Target, the phosphopantetheine-binding protein from an unclassified Alkalinema: MTEIQIKETIFKLLKNIAPDSSPEALGQEDDVRETLGIDSYDFLNFMIGLNEEFGVEIPETDYGKLITLNDMTQYILAHAQS

Starting antibody Fv, with heavy (HC) and light (LC) chains each numbered sequentially: VH: EVQLVESGGGLVQPGGSLRLSCAASGFTFSESRMHWVRQAPGKGLEWVASISGSTGRISYADSVKGRFTISADTSKNTAYLQMNSLRAEDTAVYYCARFPLYYDSSGGVSGIKLDSYWGQGTLVTVSS VL: DIQMTQSPSSLSASVGDRVTITCRASQSVYSSLAWYQQKPGKAPKLLIYSANTLQSGVPSRFSGSRSGTDFTLTISSLQPEDFATYYCQQYRFEQVTFGQGTKVEIK

Here is the predicted structure of the unmutated complex.
Amino acid sequence: MTEIQIKETIFKLLKNIAPDSSPEALGQEDDVRETLGIDSYDFLNFMIGLNEEFGVEIPETDYGKLITLNDMTQYILAHAQS
Amino acid sequence: EVQLVESGGGLVQPGGSLRLSCAASGFTFSESRMHWVRQAPGKGLEWVASISGSTGRISYADSVKGRFTISADTSKNTAYLQMNSLRAEDTAVYYCARFPLYYDSSGGVSGIKLDSYWGQGTLVTVSS
Amino acid sequence: DIQMTQSPSSLSASVGDRVTITCRASQSVYSSLAWYQQKPGKAPKLLIYSANTLQSGVPSRFSGSRSGTDFTLTISSLQPEDFATYYCQQYRFEQVTFGQGTKVEIK
């Protein structure tokens, strides 16, 4: 699984919870929640989506580590295919 | 401590209007998505509407679209449900609720606590 | 529009019994599913969220599981305080949907 494939899936998930957003325009180090204006309800569903699409278990204690697109990509690379 | 208190229920005739309020305390309203959920006597739970305190995004159940309006006043920490063109089938206990949501831990924006809180409900009766 | 089909609509059980309640989504909701307990005259109480995560302060005899679009709430050893009505709730979409409820009564 490549970084490009991971980012494309992340963009799909973000479009589902924030359909008026342009996640493709996110910089790698942008704060995703702040930049796209998503609330805690959206964020929960985004985290659930990451679990579903990548088959990774993301404990709630890790949610605060997943701030930027790069954070999410590296987390998924490290925890997928365990 | 989180509290949600509904008010504004009562008896109203079909075709009438009623405004419900949900006063919140113990949390920052602008970080929450607030919901109205109703329960007809002896029946199950039916979601009615939601509003995001941070983005203002609103959603309605199909059964109430065009008749009900959800709103919020963040300065008063209060959500509202304006109910117009009421019908007998709108008779229910109306709950306001906060679910599911992540709430920042005190002192930081990186922490989020999952939580679910409900008020005790307010009865709306639509009858001739 | 997502339908949540909950079964059974009611059941009778004895203290100590293992109780299983199922909920089926009409399409995928991922793991965006919660279970609630409601006692007469009270607001619902969250038991399980994200399909299988136990809410803080909820006894460990409650558990949730998922198989595709089928979700299960299990009470491993029923206690007197567990006699209540239980609801599943999907929250994957902006329109939230509850199951019809399952009333658990003492035998």
């Amino acid at each position: 699984m490549t970084e490009i494939q991971i980012k494309e899936t992340i963009f799909k998930l973000l479009k589902n919870i924030a359909p008026d957003s342009s996640p493709e325009a996110l910089g790698q180090e942008d704060d995703v929640r702040e930049t796209l204006g998503i609330d805690s309800y959206d964020f929960l569903n985004f985290m659930i989506g990451l679990n579903e699409e990548f088959g990774v278990e993301i404990p709630e204690t890790d949610y605060g580590k997943l701030i930027t697109l790069n954070d999410m990509t590296q987390y998924i690379l490290a925890h997928a295919q365990s | 401590e989180v509290q949600l208190v509904e008010s504004g229920g009562g008896l109203v005739q079909p075709g009438g209007s009623l405004r419900l309020s949900c006063a919140a305390s113990g949390f920052t309203f602008s970080e929450s998505r607030m919901h109205w959920v109703r329960q007809a006597p002896g029946k199950g739970l039916e979601w009615v509407a939601s509003i995001s305190g941070s983005t203002g995004r609103i959603s309605y159940a199909d059964s109430v679209k065009g008749r009900f309006t959800i709103s919020a006043d963040t300065s008063k920490n209060t959500a509202y449900l304006q109910m117009n063109s009421l019908r007998a089938e709108d008779t229910a206990v109306y709950y306001c609720a906060r679910f599911p949501l992540y709430y920042d831990s005190s002192g930081g924006v990186s922490g989020i606590k999952l939580d679910s809180y409900w008020g005790q409900g307010t009865l709306v009766t639509v009858s001739s | 529009d997502i339908q949540m089909t909950q079964s059974p609509s009611s059941l009778s059980a004895s203290v100590g019994d293992r109780v299983t309640i199922t909920c089926r989504a009409s399409q995928s909701v991922y793991s965006s599913l919660a279970w609630y307990q409601q006692k007469p005259g009270k607001a619902p109480k969250l038991l399980i969220y994200s399909a299988n995560t136990l809410q803080s302060g909820v006894p460990s005899r409650f558990s949730g599981s998922r198989s595709g679009t089928d979700f299960t709430l299990t009470i491993s050893s029923l206690q007197p305080e567990d006699f209540a009505t239980y609801y599943c709730q999907q929250y994957r979409f902006e329109q939230v949907t509850f199951g019809q409820g399952t009333k658990v009564e003492i035998k």

All structures and outcomes here are computed predictions, unverified by measurement.

## Trial 1

True or false: the LC T53→I variant is predicted to bind less tightly than the reference (the best design so far, here the starting one).

Result: False; predicted binding is roughly equal. LC T53, in CDR-L2, makes no lasting target contact, and isoleucine only grazes target E60, an acid with little to offer it. Threonine stays.

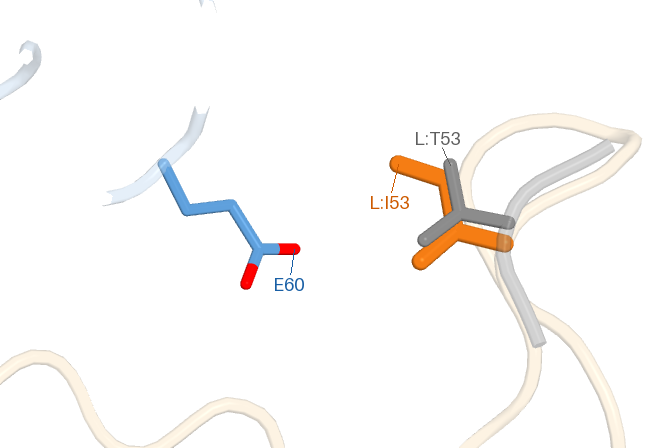
LC T53→I near target E60, with the old side chain gray, the new one orange and target residues blue. Dashes in these pictures mark polar contacts in a single prediction; the text goes by what most predictions agree on, which may be fewer bonds.

## Trial 2

Is HC R33→F expected to be worse at binding than the reference?

Result: Yes, far worse. HC R33, in CDR-H1, forms salt bridges with target D39 and D42 and rests against target Y41. With phenylalanine, no reliable complex emerges, probably because an uncharged ring cannot pair with the two acids. Arginine stays.

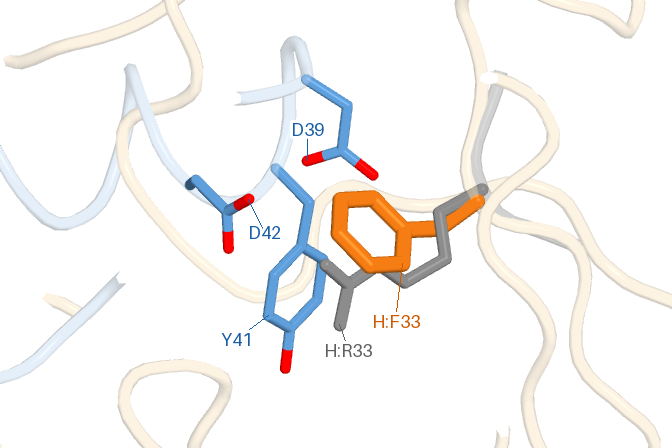
HC R33→F overlaid on the reference pose, with target D39, Y41 and D42.

## Trial 3

Does HC I112→F disrupt the modelled association with the target?

Result: No, predicted association is promoted. HC I112, in CDR-H3, has no consistent partner, whereas phenylalanine lies against target Y63. Nearby, HC L114 now meets target L44. The larger ring seems to reach nonpolar surface that isoleucine misses. This variant becomes the reference.

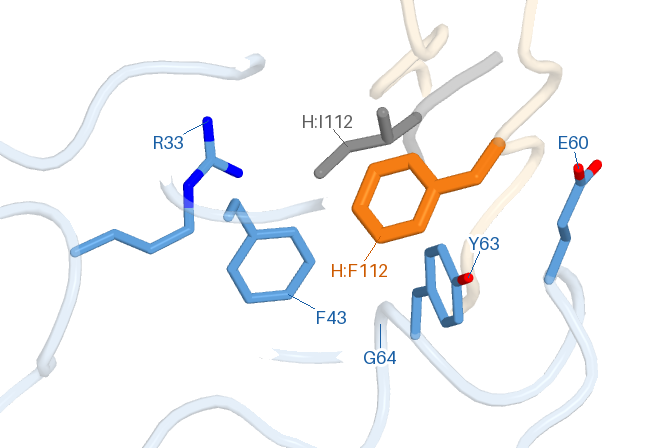
HC I112→F with target residues including F43, E60 and Y63.

## Trial 4

True or false: HC R33→K weakens predicted binding relative to the reference.

Result: True, it is predicted to bind less tightly. Lysine keeps both salt bridges and the target Y41 contact, but loses arginine's packing against target D39. HC P100 also parts from target Y41 and L44. Arginine's broad, flat tip may seat this design better, and it stays.

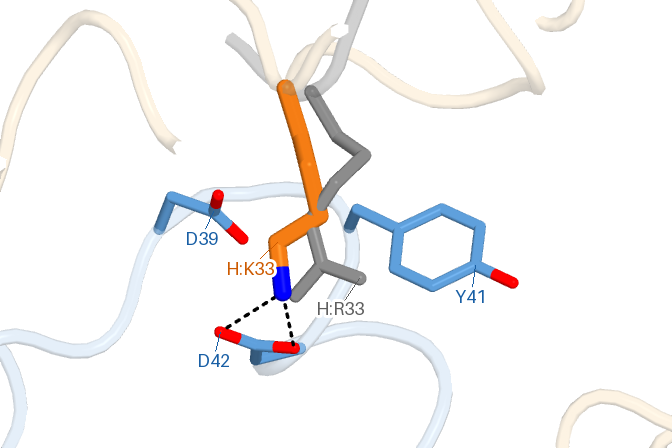
HC R33→K with target D39, Y41 and D42.

## Trial 5

Is the HC R57→I + LC R92→N variant a worse predicted binder than the reference?

Result: Yes, much worse, with no dependable pose. HC R57, in CDR-H2, forms a salt bridge with target D42 and a hydrogen bond to the target I17 backbone; isoleucine's side chain can make neither. LC R92, in CDR-L3, only brushes target N16 and N45. Losing HC R57 is the likelier cause, but the replacements are not tested separately. Both are dropped.

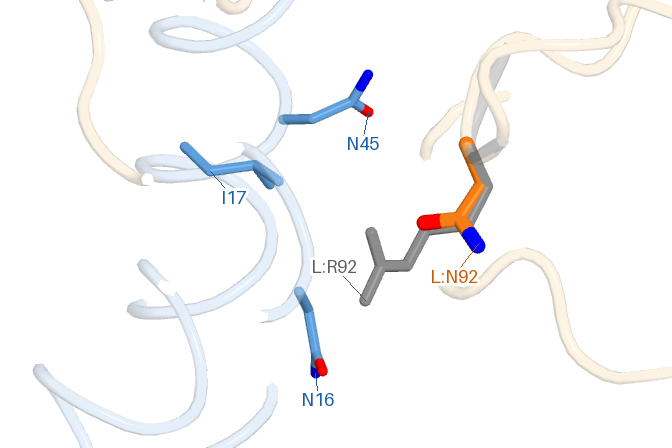
LC R92→N overlaid on the reference pose, with target N16, I17 and N45.

## Trial 6

Does HC S52→G disrupt predicted association?

Result: Yes, severely. HC S52, in CDR-H2, hydrogen-bonds to target D39, and with glycine the model settles on no convincing complex. Glycine removes the hydroxyl and may also loosen the loop. Serine stays.

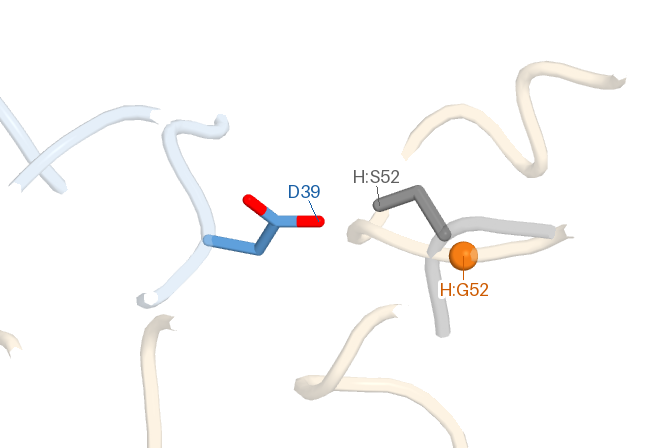
HC S52→G overlaid on the reference pose, with target D39.

## Trial 7

True or false: HC R33→I + HC F112→E is expected to bind less tightly than the reference.

Result: True, far less tightly, and no pose is trustworthy. Isoleucine cannot reproduce the salt bridges to target D39 and D42, while glutamate puts a charge where a ring met target Y63. Either could be responsible, and neither is kept.

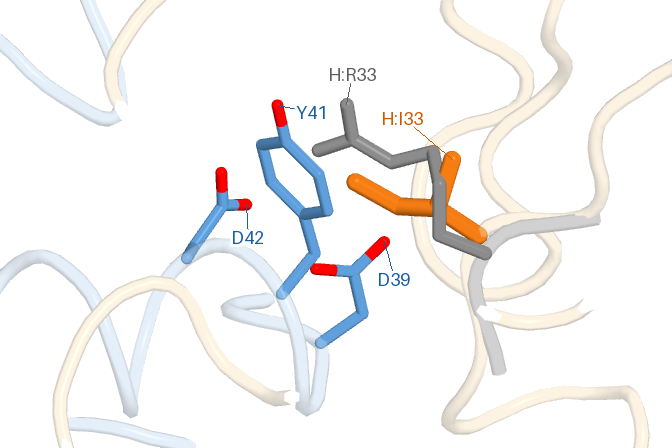
HC R33→I overlaid on the reference pose, with target D39, Y41 and D42.

## Trial 8

Is HC L114→N worse at binding than the reference in the model?

Result: Yes, worse. HC L114, in CDR-H3, nestles against target L44 and E60, but asparagine holds no lasting contact. The binder shifts, and HC R57 loses its salt bridge to target D42. A polar amide appears to be a poor substitute beside target L44, so leucine stays.

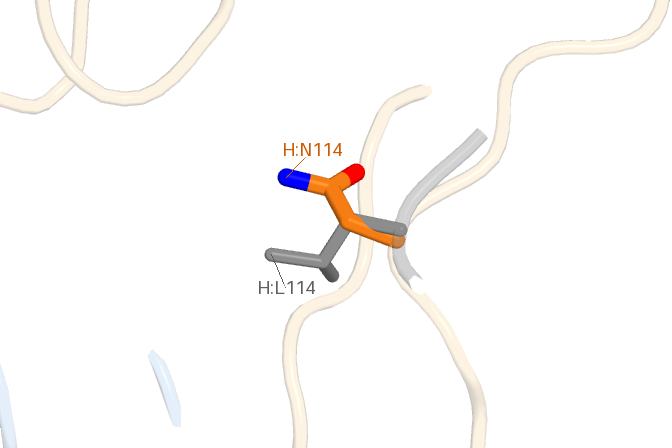
HC L114→N, with the old binder overlaid on the new pose and no target residue close enough to draw.

## Trial 9

Does LC F93→D disrupt the computed association?

Result: Yes, greatly; the variant has no reliable placement. LC F93, in CDR-L3, makes a backbone hydrogen bond with target Y41, which alone does not explain the loss. The ring may support the loop, and aspartate may be repelled by the acidic surface nearby. Phenylalanine stays.

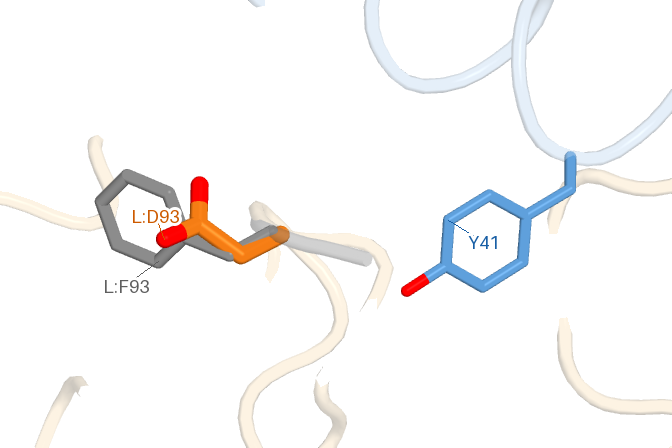
LC F93→D overlaid on the reference pose, with target Y41.

## Trial 10

True or false: HC V109→S is predicted to bind less tightly than the reference.

Result: False; it is predicted to bind more tightly. Neither residue at this CDR-H3 position steadily touches the target, although HC P100 gains contact with target S40. Serine may suit an exposed loop better, but the contacts leave the cause unclear. This variant becomes the reference.

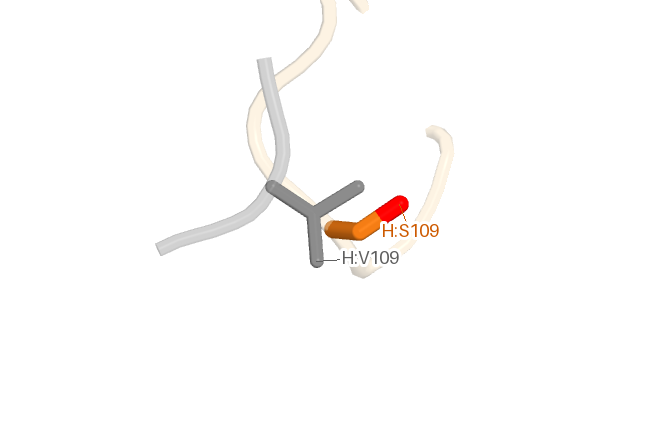
HC V109→S, with no target residue close enough to draw.

## Trial 11

Is LC E94→D a worse predicted binder than the reference?

Result: No, it is better. Both acids at this CDR-L3 position lie close to the like charge of target D42. The shorter aspartate might ease the repulsion, though the contacts show no such change. The replacement joins the reference.

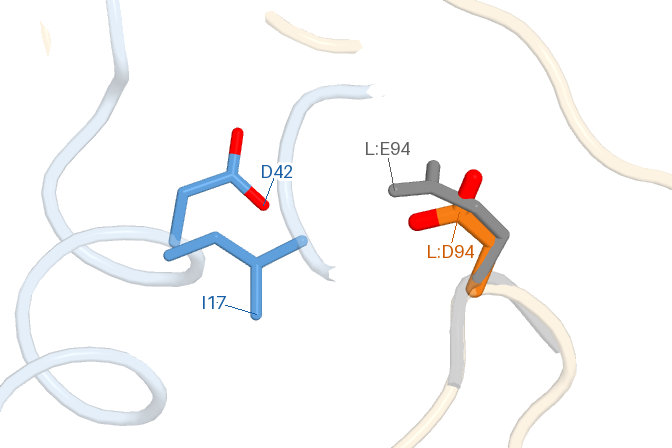
LC E94→D with target I17 and D42.

## Trial 12

Does LC R92→Y + LC Q95→G disrupt modelled association?

Result: No, predicted association is promoted. LC R92 hydrogen-bonds to the target N45 backbone; tyrosine keeps that bond and also spreads across target I17, N45 and G49. Neither residue at LC 95 has a steady partner. The pose shifts, bringing HC T55 onto target D39, HC L101 onto target Y41 and HC Y103 onto target E60, while HC H35 and P100 leave target Y41.

The ring plausibly covers the helical surface better, but glycine may also reshape CDR-L3, so neither earns sole credit. Both enter the reference.

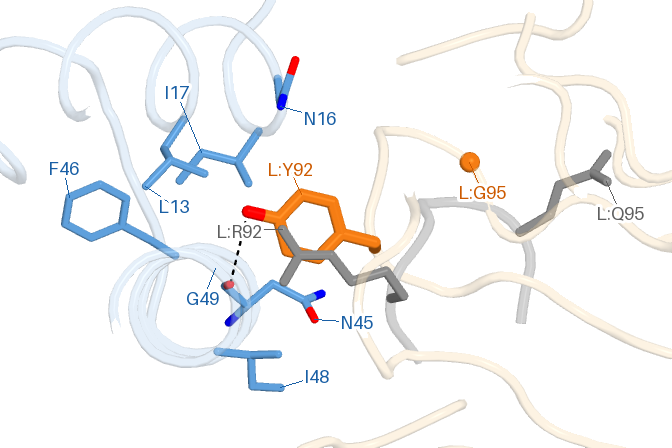
LC R92→Y + LC Q95→G with target residues including I17, N45 and G49.

## Trial 13

True or false: LC Y30→R lowers predicted affinity relative to the reference.

Result: True, by a wide margin. LC Y30, in CDR-L1, covers target L13, G49, E52 and E53 and hydrogen-bonds to the last. Arginine forms salt bridges with both glutamates but loses target L13. The binder moves, giving up the HC contacts gained in trial 12. Aromatic fit apparently matters more here than charge pairing, and tyrosine stays.

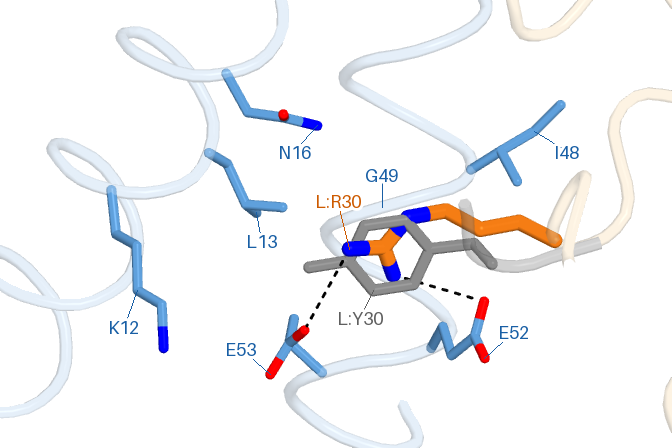
LC Y30→R with target residues including L13, G49, E52 and E53.

## Trial 14

Is LC F93→T expected to bind worse than the reference?

Result: Yes, far worse. LC F93 now leans on target N16, whereas threonine only skims target Y41. LC Y92 trades its bond to the target N45 backbone for one to target N16, and HC F112 loses target M47 and I48 while gaining target Y63. Together with trial 9, this suggests that the large ring helps seat the binder. It is retained.

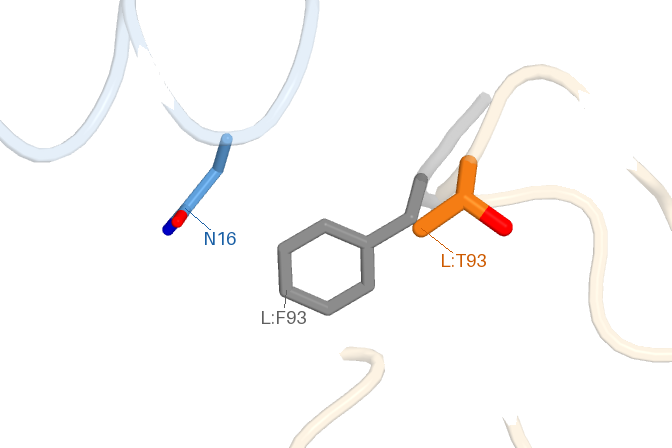
LC F93→T with target N16.

## Trial 15

Does HC F112→K disrupt predicted association?

Result: Yes, strongly. In this reference, HC F112 sits against target L44, M47 and I48, while lysine finds no stable partner. That hydrophobic patch probably rejects a charged side chain, which would also fit the glutamate in trial 7. Phenylalanine stays.

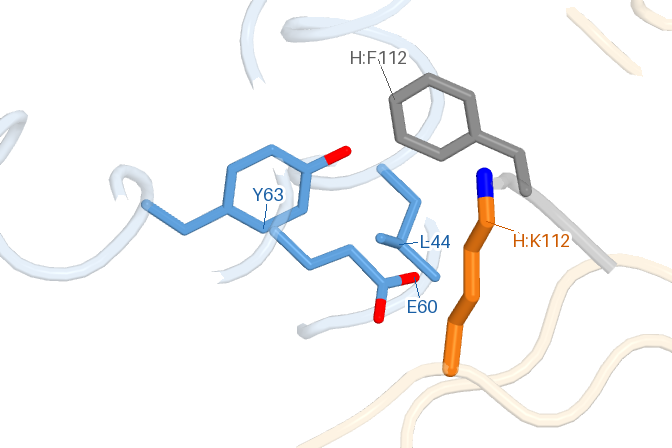
HC F112→K, with the old binder overlaid on the new pose, near target L44, E60 and Y63.

## Trial 16

True or false: HC R33→K is predicted to bind less tightly than the current reference.

Result: False; predicted binding is roughly equal. Lysine preserves the salt bridges to target D39 and D42 and the contact with target Y41. Its cost in trial 4 thus seems to depend on the surrounding design, with positive charge the shared requirement. Arginine stays.

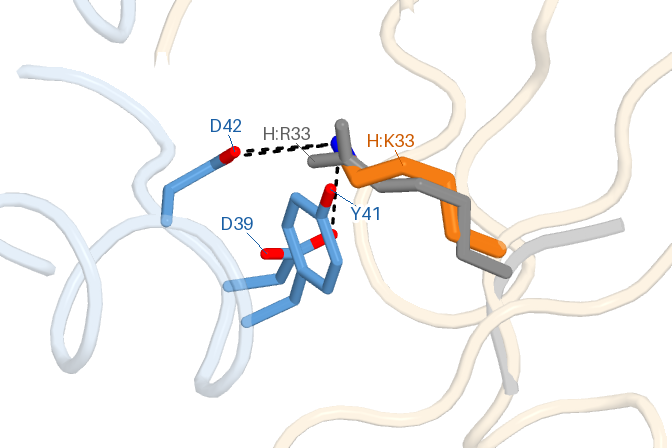
HC R33→K with target D39, Y41 and D42.

## What the predictions favor

The best design comes from trial 12 and carries HC V109→S + HC I112→F + LC R92→Y + LC E94→D + LC Q95→G. It has a confidently modelled interface and is predicted to bind far better than the starting design.

Final sequence: VH: EVQLVESGGGLVQPGGSLRLSCAASGFTFSESRMHWVRQAPGKGLEWVASISGSTGRISYADSVKGRFTISADTSKNTAYLQMNSLRAEDTAVYYCARFPLYYDSSGGSSGFKLDSYWGQGTLVTVSS VL: DIQMTQSPSSLSASVGDRVTITCRASQSVYSSLAWYQQKPGKAPKLLIYSANTLQSGVPSRFSGSRSGTDFTLTISSLQPEDFATYYCQQYYFDGVTFGQGTKVEIK

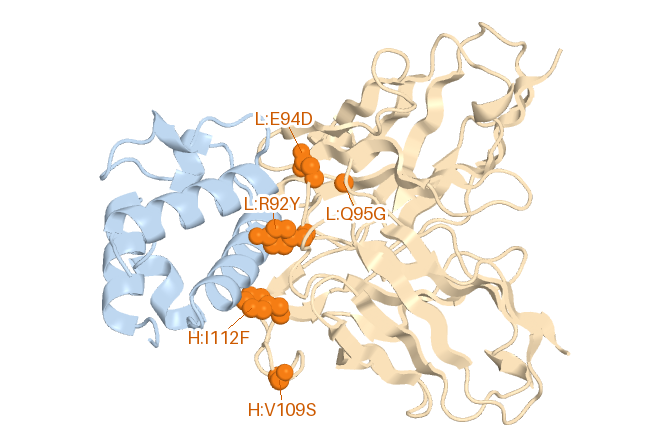
The final complex, with the target pale blue, the binder pale orange and side chains that differ from the start as orange spheres.

At target D39 and D42, the predictions favor positive charges and hydrogen-bond donors: a basic residue at HC 33, serine at HC 52 and probably arginine at HC 57. Along the target's helices they favor aromatic rings: HC F112 on target L44, M47 and I48, LC Y30 between target L13 and E53, LC F93 on target N16 and probably LC Y92 over target I17, N45 and G49. They also prefer leucine to asparagine at HC 114, serine to valine at HC 109 and aspartate to glutamate at LC 94.

HC L101 on target Y41, L44 and N45, LC S32 and Y91 hydrogen-bonding to target N45, and LC R66 pairing with target E52 also contribute contacts, but are never varied.

The predictions argue against removing the partners of target D39 and D42, placing charge on the hydrophobic patch, or exchanging a well-seated ring for a small or charged residue, even one that makes new salt bridges.